# A nanobody against a bacterial DNA polymerase

The target is a bacterial DNA-directed DNA polymerase, or one domain of it.

Target sequence: MIEKLCILDIETTGFEPENSEILELYILKVADNEIIDEFYSLFKPNQKIENSNIHGITDEKVENAPTFQEMDNEITNFVEDTILVGHNINYFDLKFLNYYLQKPLKNKTIDTVQLSRKKLNEKVKNHKLITIAEYFDVSKPTHSAKDDVITTFEIYKKLSSIE

Starting nanobody, numbered sequentially along the chain: QVQLVETGGGLVQAGGSLRLSCAASGNTYNIVMMGWYRQAPGKQRELVAAILSTGKIDYADSVQGRFTISRDNAKNAVYLQMNSLTPEDTAVYFCNAVSEDPEITGVFYDYWGQGTQVTVSS

Computed backbone of the complex, before any changes:
Amino acid sequence: MIEKLCILDIETTGFEPENSEILELYILKVADNEIIDEFYSLFKPNQKIENSNIHGITDEKVENAPTFQEMDNEITNFVEDTILVGHNINYFDLKFLNYYLQKPLKNKTIDTVQLSRKKLNEKVKNHKLITIAEYFDVSKPTHSAKDDVITTFEIYKKLSSIE
Amino acid sequence: QVQLVETGGGLVQAGGSLRLSCAASGNTYNIVMMGWYRQAPGKQRELVAAILSTGKIDYADSVQGRFTISRDNAKNAVYLQMNSLTPEDTAVYFCNAVSEDPEITGVFYDYWGQGTQVTVSS
């Protein structure tokens, strides 16, 4: 049985789900290191967006986007039976997703921060996504959910190849 | 699973020191890392210091040279000695433990304490 991965990243209006909302979700589905599917959505929040200088998402961009709740079943079905992969995913992305989804995701996760700690053992000054991307000379993150997922997938592959 | 209990937070003047303690209980045999994270209002939770099961230590740049993490294996405890504190160190500090799935390389489980407030006044 080939393990399927969903590499994901979100953009939000802030840092805590209790006072912030999800604006963007991108997911790459991968089997045997091959991309087999993808999911992308913007979401219309109930609050004004005040941090668009970080991620480029304005109130105008999301005016006609679905609500996060409208996409609940599609997201849950897309990631079913996969391992979730992300940078700081256990601490940031899943915190938001599980706050807003009707049923919390119970998927196993691979957090590339922790994988980097295991594999790069003091070879880098910190385990931020950009630092690891520079170490491996792969595409750099941009605070776009898609670009950051691509970077995360590239570093995941590099980290996994280290014995 | 793993339960973590933090103690030692409080109010201190700038330049002062505090020592945080964290005791781990439960199923601790697969733990690969223990450490401390902190979260200030309006900011993301960030790593402060971690000690790996190999004995290697990882510090955030902002605390290097001022904070020292240590471990007492007999007590299943980790400590964070915080010296030369500044108001920028004000945050809730969380003890963290990380275990690795015994069957799937790269799958990790995080365990968190409830957090302890550290406030550094000028």

Every structure and effect on binding here is a computed estimate, presumably reasonable but never measured.

## CDR3 and the surface around target K108

The first design combines I104L and F108W. Binder I104 rests on target I83 and K108, and binder F108 on target Q114, L115 and K118. The predicted consequence for complex formation is a loss. No reliable binding pose emerges, and neither edit can be blamed alone.

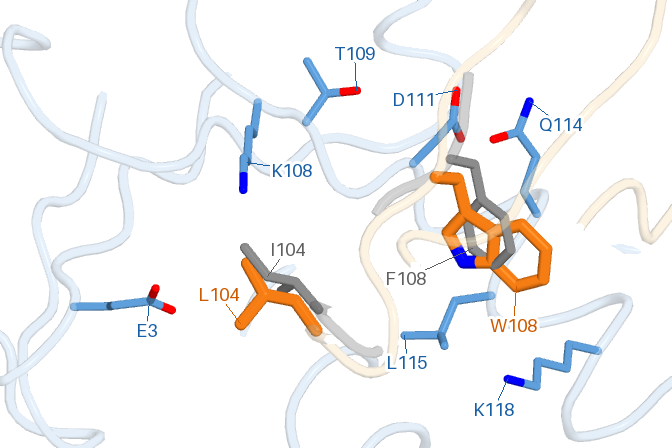
I104L and F108W near target K108, Q114, L115 and K118, with old side chains gray, new ones orange and target residues blue. Here and below, any dashes link polar atoms that lie close in one sampled model; only those that persist from model to model count as bonds in the text.

V107H replaces a binder valine that lies against target K108 and I110. Predicted affinity after this edit is reduced. The nanobody's placement becomes uncertain, perhaps because a larger, polar ring fits poorly in the valine's place.

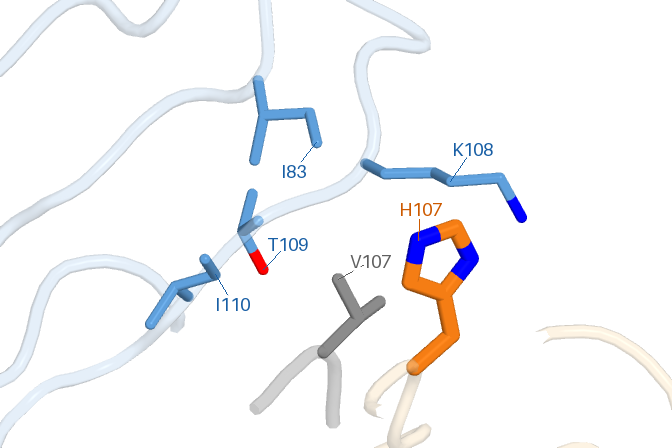
V107H laid onto the earlier pose, with target I83, K108, T109 and I110.

## CDR2 and the loop at target N121

The next design pairs L52W with K56F. Binder L52 grazes target R117 and N121, while binder K56 leans on target N121. Together the edits shift predicted binding unfavorably. There is no dependable pose to explain why, and the starting sequence remains the working design.

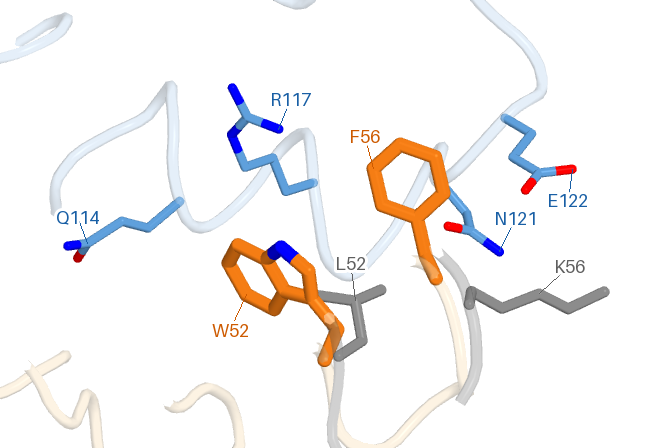
L52W and K56F beside target Q114, R117, N121 and E122.

K56Y changes only the lysine that leans on target N121. The computed consequence for complex formation is a large gain, and the edit enters the working design. The tyrosine lies against target N121 and E122 and hydrogen-bonds to target H127 and the N121 backbone. Binder L52 and E100 also settle against target R117 and K118 respectively, although binder I104 leaves target K108. Tyrosine probably suits this loop because it combines a broad, rigid ring with a hydrogen-bonding hydroxyl.

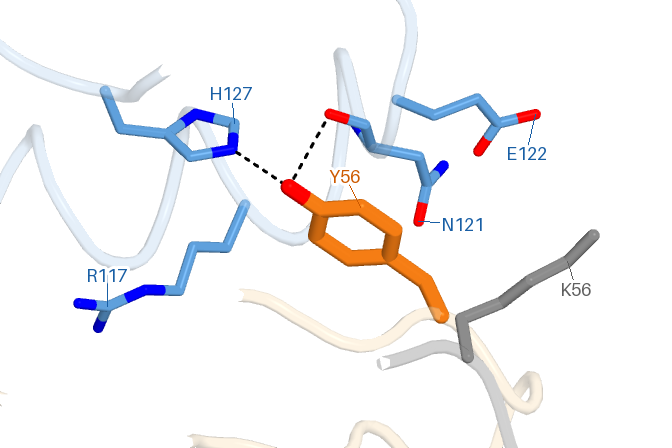
K56Y with target R117, N121, E122 and H127.

Y56R exchanges that tyrosine, with its contacts to target N121, E122 and H127, for arginine. Expected affinity is sharply reduced. Arginine keeps the contacts with target N121 and E122 and adds a hydrogen bond to the target V124 backbone. However, the bond to target H127 disappears, as does the salt bridge from binder D58 to target R117. A positive charge may be unwelcome so near that target arginine, which would also fit lysine's poorer showing.

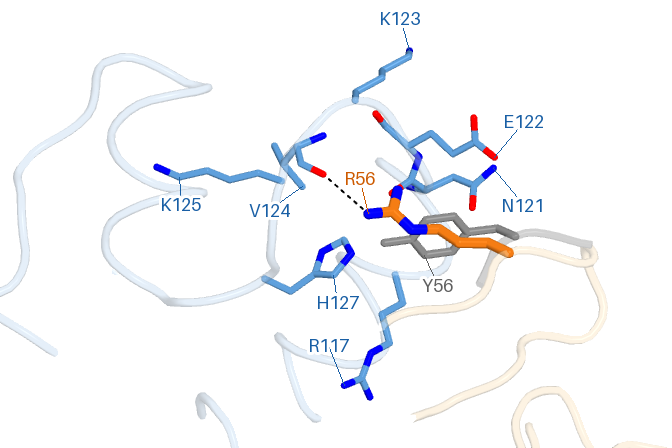
Y56R among target R117, N121, E122, V124 and H127.

Another design joins Y56R to M33L, altering both the loop-binding tyrosine and a methionine that touches target Q114 and R117. Placed in the working design, the pair shifts modelled binding very unfavorably. No convincing pose is found. Since Y56R is costly alone, the leucine's own effect is unknown.

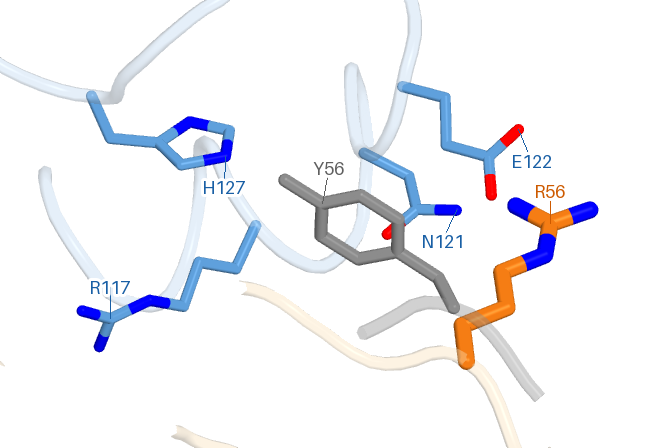
Y56R in the paired design, with target R117, N121, E122 and H127.

## CDR3 and the helix at target Q114 and L115

G106M and Y109H alter two lightly engaged positions. Binder G106 skims target T109, I110, D111 and L115, and binder Y109 now only brushes target K108. The predicted consequence for complex formation is a gain, and both edits are carried forward. Binder M106 nestles among target I110, L115, Y156 and S160, whereas binder H109 makes no lasting contact. Nearby, packing grows at target K108, while binder E100 and V107 lose some of theirs. Methionine plausibly covers a largely hydrophobic patch that glycine leaves open, though no design separates the two edits.

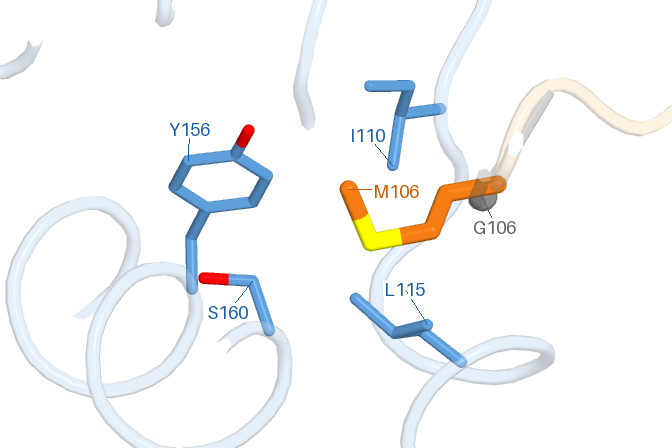
G106M with target I110, L115, Y156 and S160.

F108H changes a binder residue whose ring sits on target Q114 and L115 and whose backbone hydrogen-bonds to target T109. Computed affinity is greatly reduced. The complex has no well-defined pose. The smaller, more polar histidine may cover the target leucine poorly and so unsettle the backbone pairing.

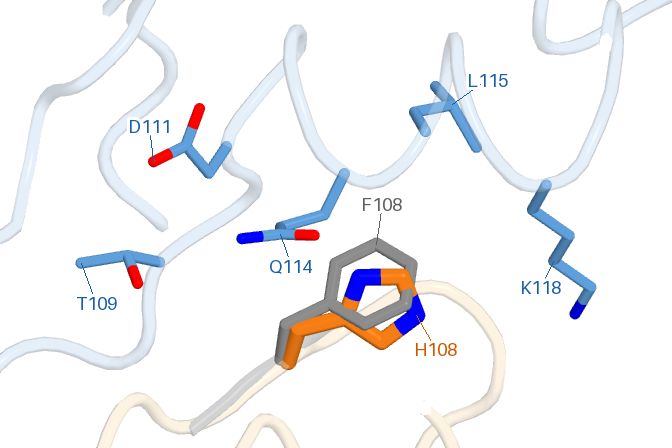
F108H laid onto the earlier pose, with target T109, Q114, L115 and K118.

V98M comes with I104S. Binder V98 touches target Q114, and binder I104 again touches target I83 and K108. The pair shifts predicted binding strongly for the worse. Without a trustworthy pose the cause is unclear, although the longer methionine might crowd the helix.

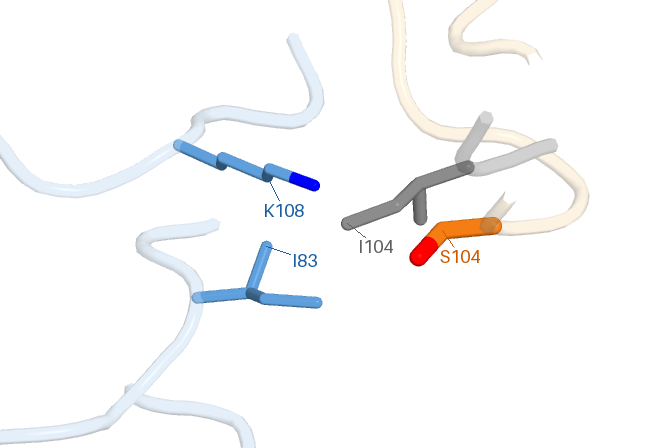
I104S near target I83 and K108.

## Contacts around target R117 and I83

M33F puts a ring in place of the CDR1 methionine that spans target Q114 and R117. The modelled consequence for complex formation is a large loss. Phenylalanine keeps only target R117, binder Y56 loses its hydrogen bonds, and binder D101 stops packing against target K108. The rigid ring may keep neighboring CDR2 from seating closely.

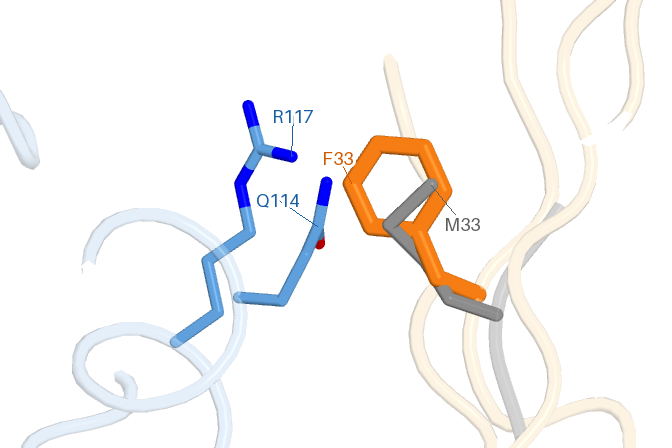
M33F with target Q114 and R117.

Y56P and I104W replace the tyrosine bonded to target N121 and H127 and the isoleucine on target I83 and K108. Predicted affinity is much reduced. Proline still touches target N121 and E122 but makes no hydrogen bonds there. Tryptophan retains the isoleucine's partners and adds target E3. The missing tyrosine bonds are a likely cause, but tryptophan may contribute.

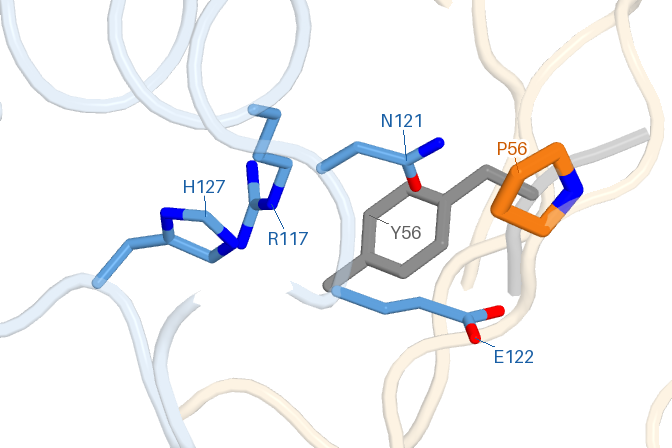
Y56P with target R117, N121, E122 and H127.

I104N alone puts a small amide where isoleucine meets target I83 and K108. It shifts expected binding favorably and joins the working design. Asparagine only just reaches target I83, while the backbone of binder T105 gains a hydrogen bond to target K118. Giving up the hydrophobic contact may let the loop adjust to make that bond. Leucine, serine and tryptophan appear here only alongside other edits, so they do not test this idea.

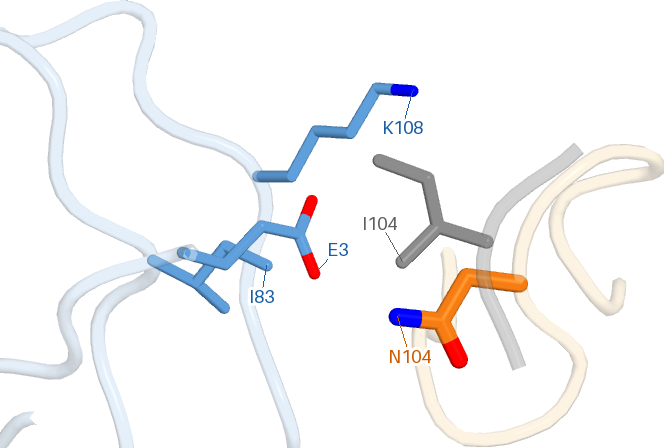
I104N near target E3, I83 and K108.

## The aspartates of CDR3

D101G removes a binder side chain that lies against target K108 and forms a salt bridge with it. The predicted consequence for complex formation is a heavy loss. The nanobody cannot be placed reliably. Both the missing charge pair and glycine's flexibility could loosen CDR3.

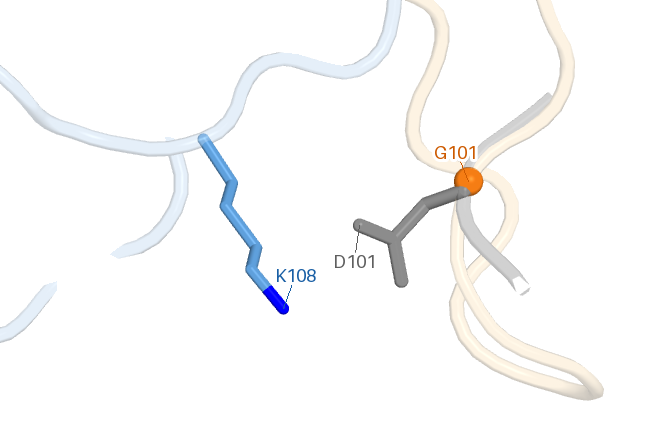
D101G laid onto the earlier pose, with target K108.

D110V replaces a binder aspartate that touches target N90 and sits near the like charge of target D111. Modelled affinity is markedly reduced. Valine makes only glancing contact with target N107 and T109. Binder R45 leaves target Y91, binder V107 leaves target I83, and binder F108 loses a hydrogen bond to target T109. Any relief from repulsion appears outweighed by poorer seating.

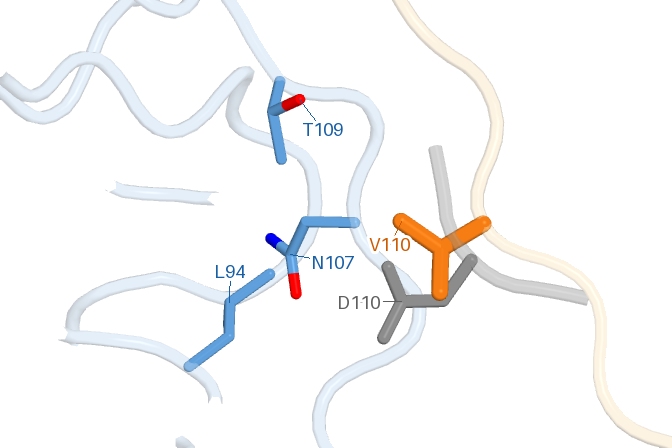
D110V with target L94, N107 and T109, the old binder laid onto the new pose.

D110P substitutes proline for the same aspartate beside target N90 and D111. In the working design, it shifts computed binding very unfavorably. The pose moves, proline finds no stable partner, and binder R45 and F108 lose the same contacts as with valine. Both replacements suggest that the aspartate helps align the interface.

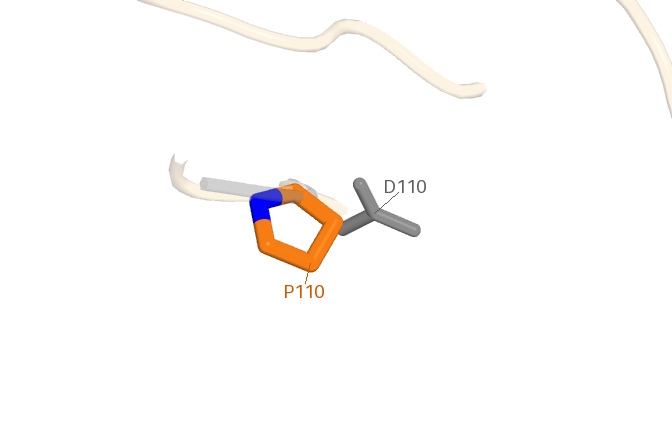
D110P, the old binder laid onto the new pose, with no target residue close enough to draw.

## The whole interface

The best design carries K56Y, I104N, G106M and Y109H, and is predicted to bind far better than the start, with a confidently modelled interface.

Final sequence: QVQLVETGGGLVQAGGSLRLSCAASGNTYNIVMMGWYRQAPGKQRELVAAILSTGYIDYADSVQGRFTISRDNAKNAVYLQMNSLTPEDTAVYFCNAVSEDPENTMVFHDYWGQGTQVTVSS

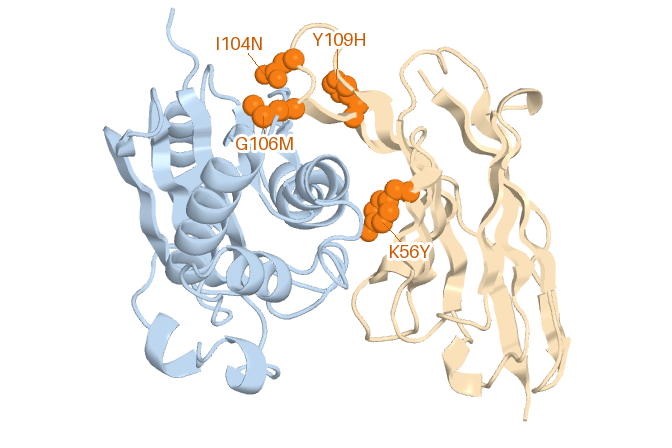
The final complex, with the target pale blue, the binder pale orange and side chains that differ from the start as orange spheres.

The predictions favor tyrosine at binder position 56, hydrogen-bonded to target N121 and H127, and a flexible methionine at 33 against target Q114 and R117. In CDR3 they favor phenylalanine at 108 over target L115, aspartate at 101 opposite target K108, aspartate at 110 beside target N90, and asparagine over isoleucine at 104. Methionine at binder position 106, introduced together with Y109H, covers the patch around target I110 and Y156. Unedited contacts complete the interface, including salt bridges from binder D58 and E100 to target R117 and K118, and framework packing on target Y91.

The predictions disfavor a positive charge at binder position 56, phenylalanine at 33, histidine at 107 or 108, glycine at 101, and valine or proline at 110, even though the aspartate there sits near a like charge.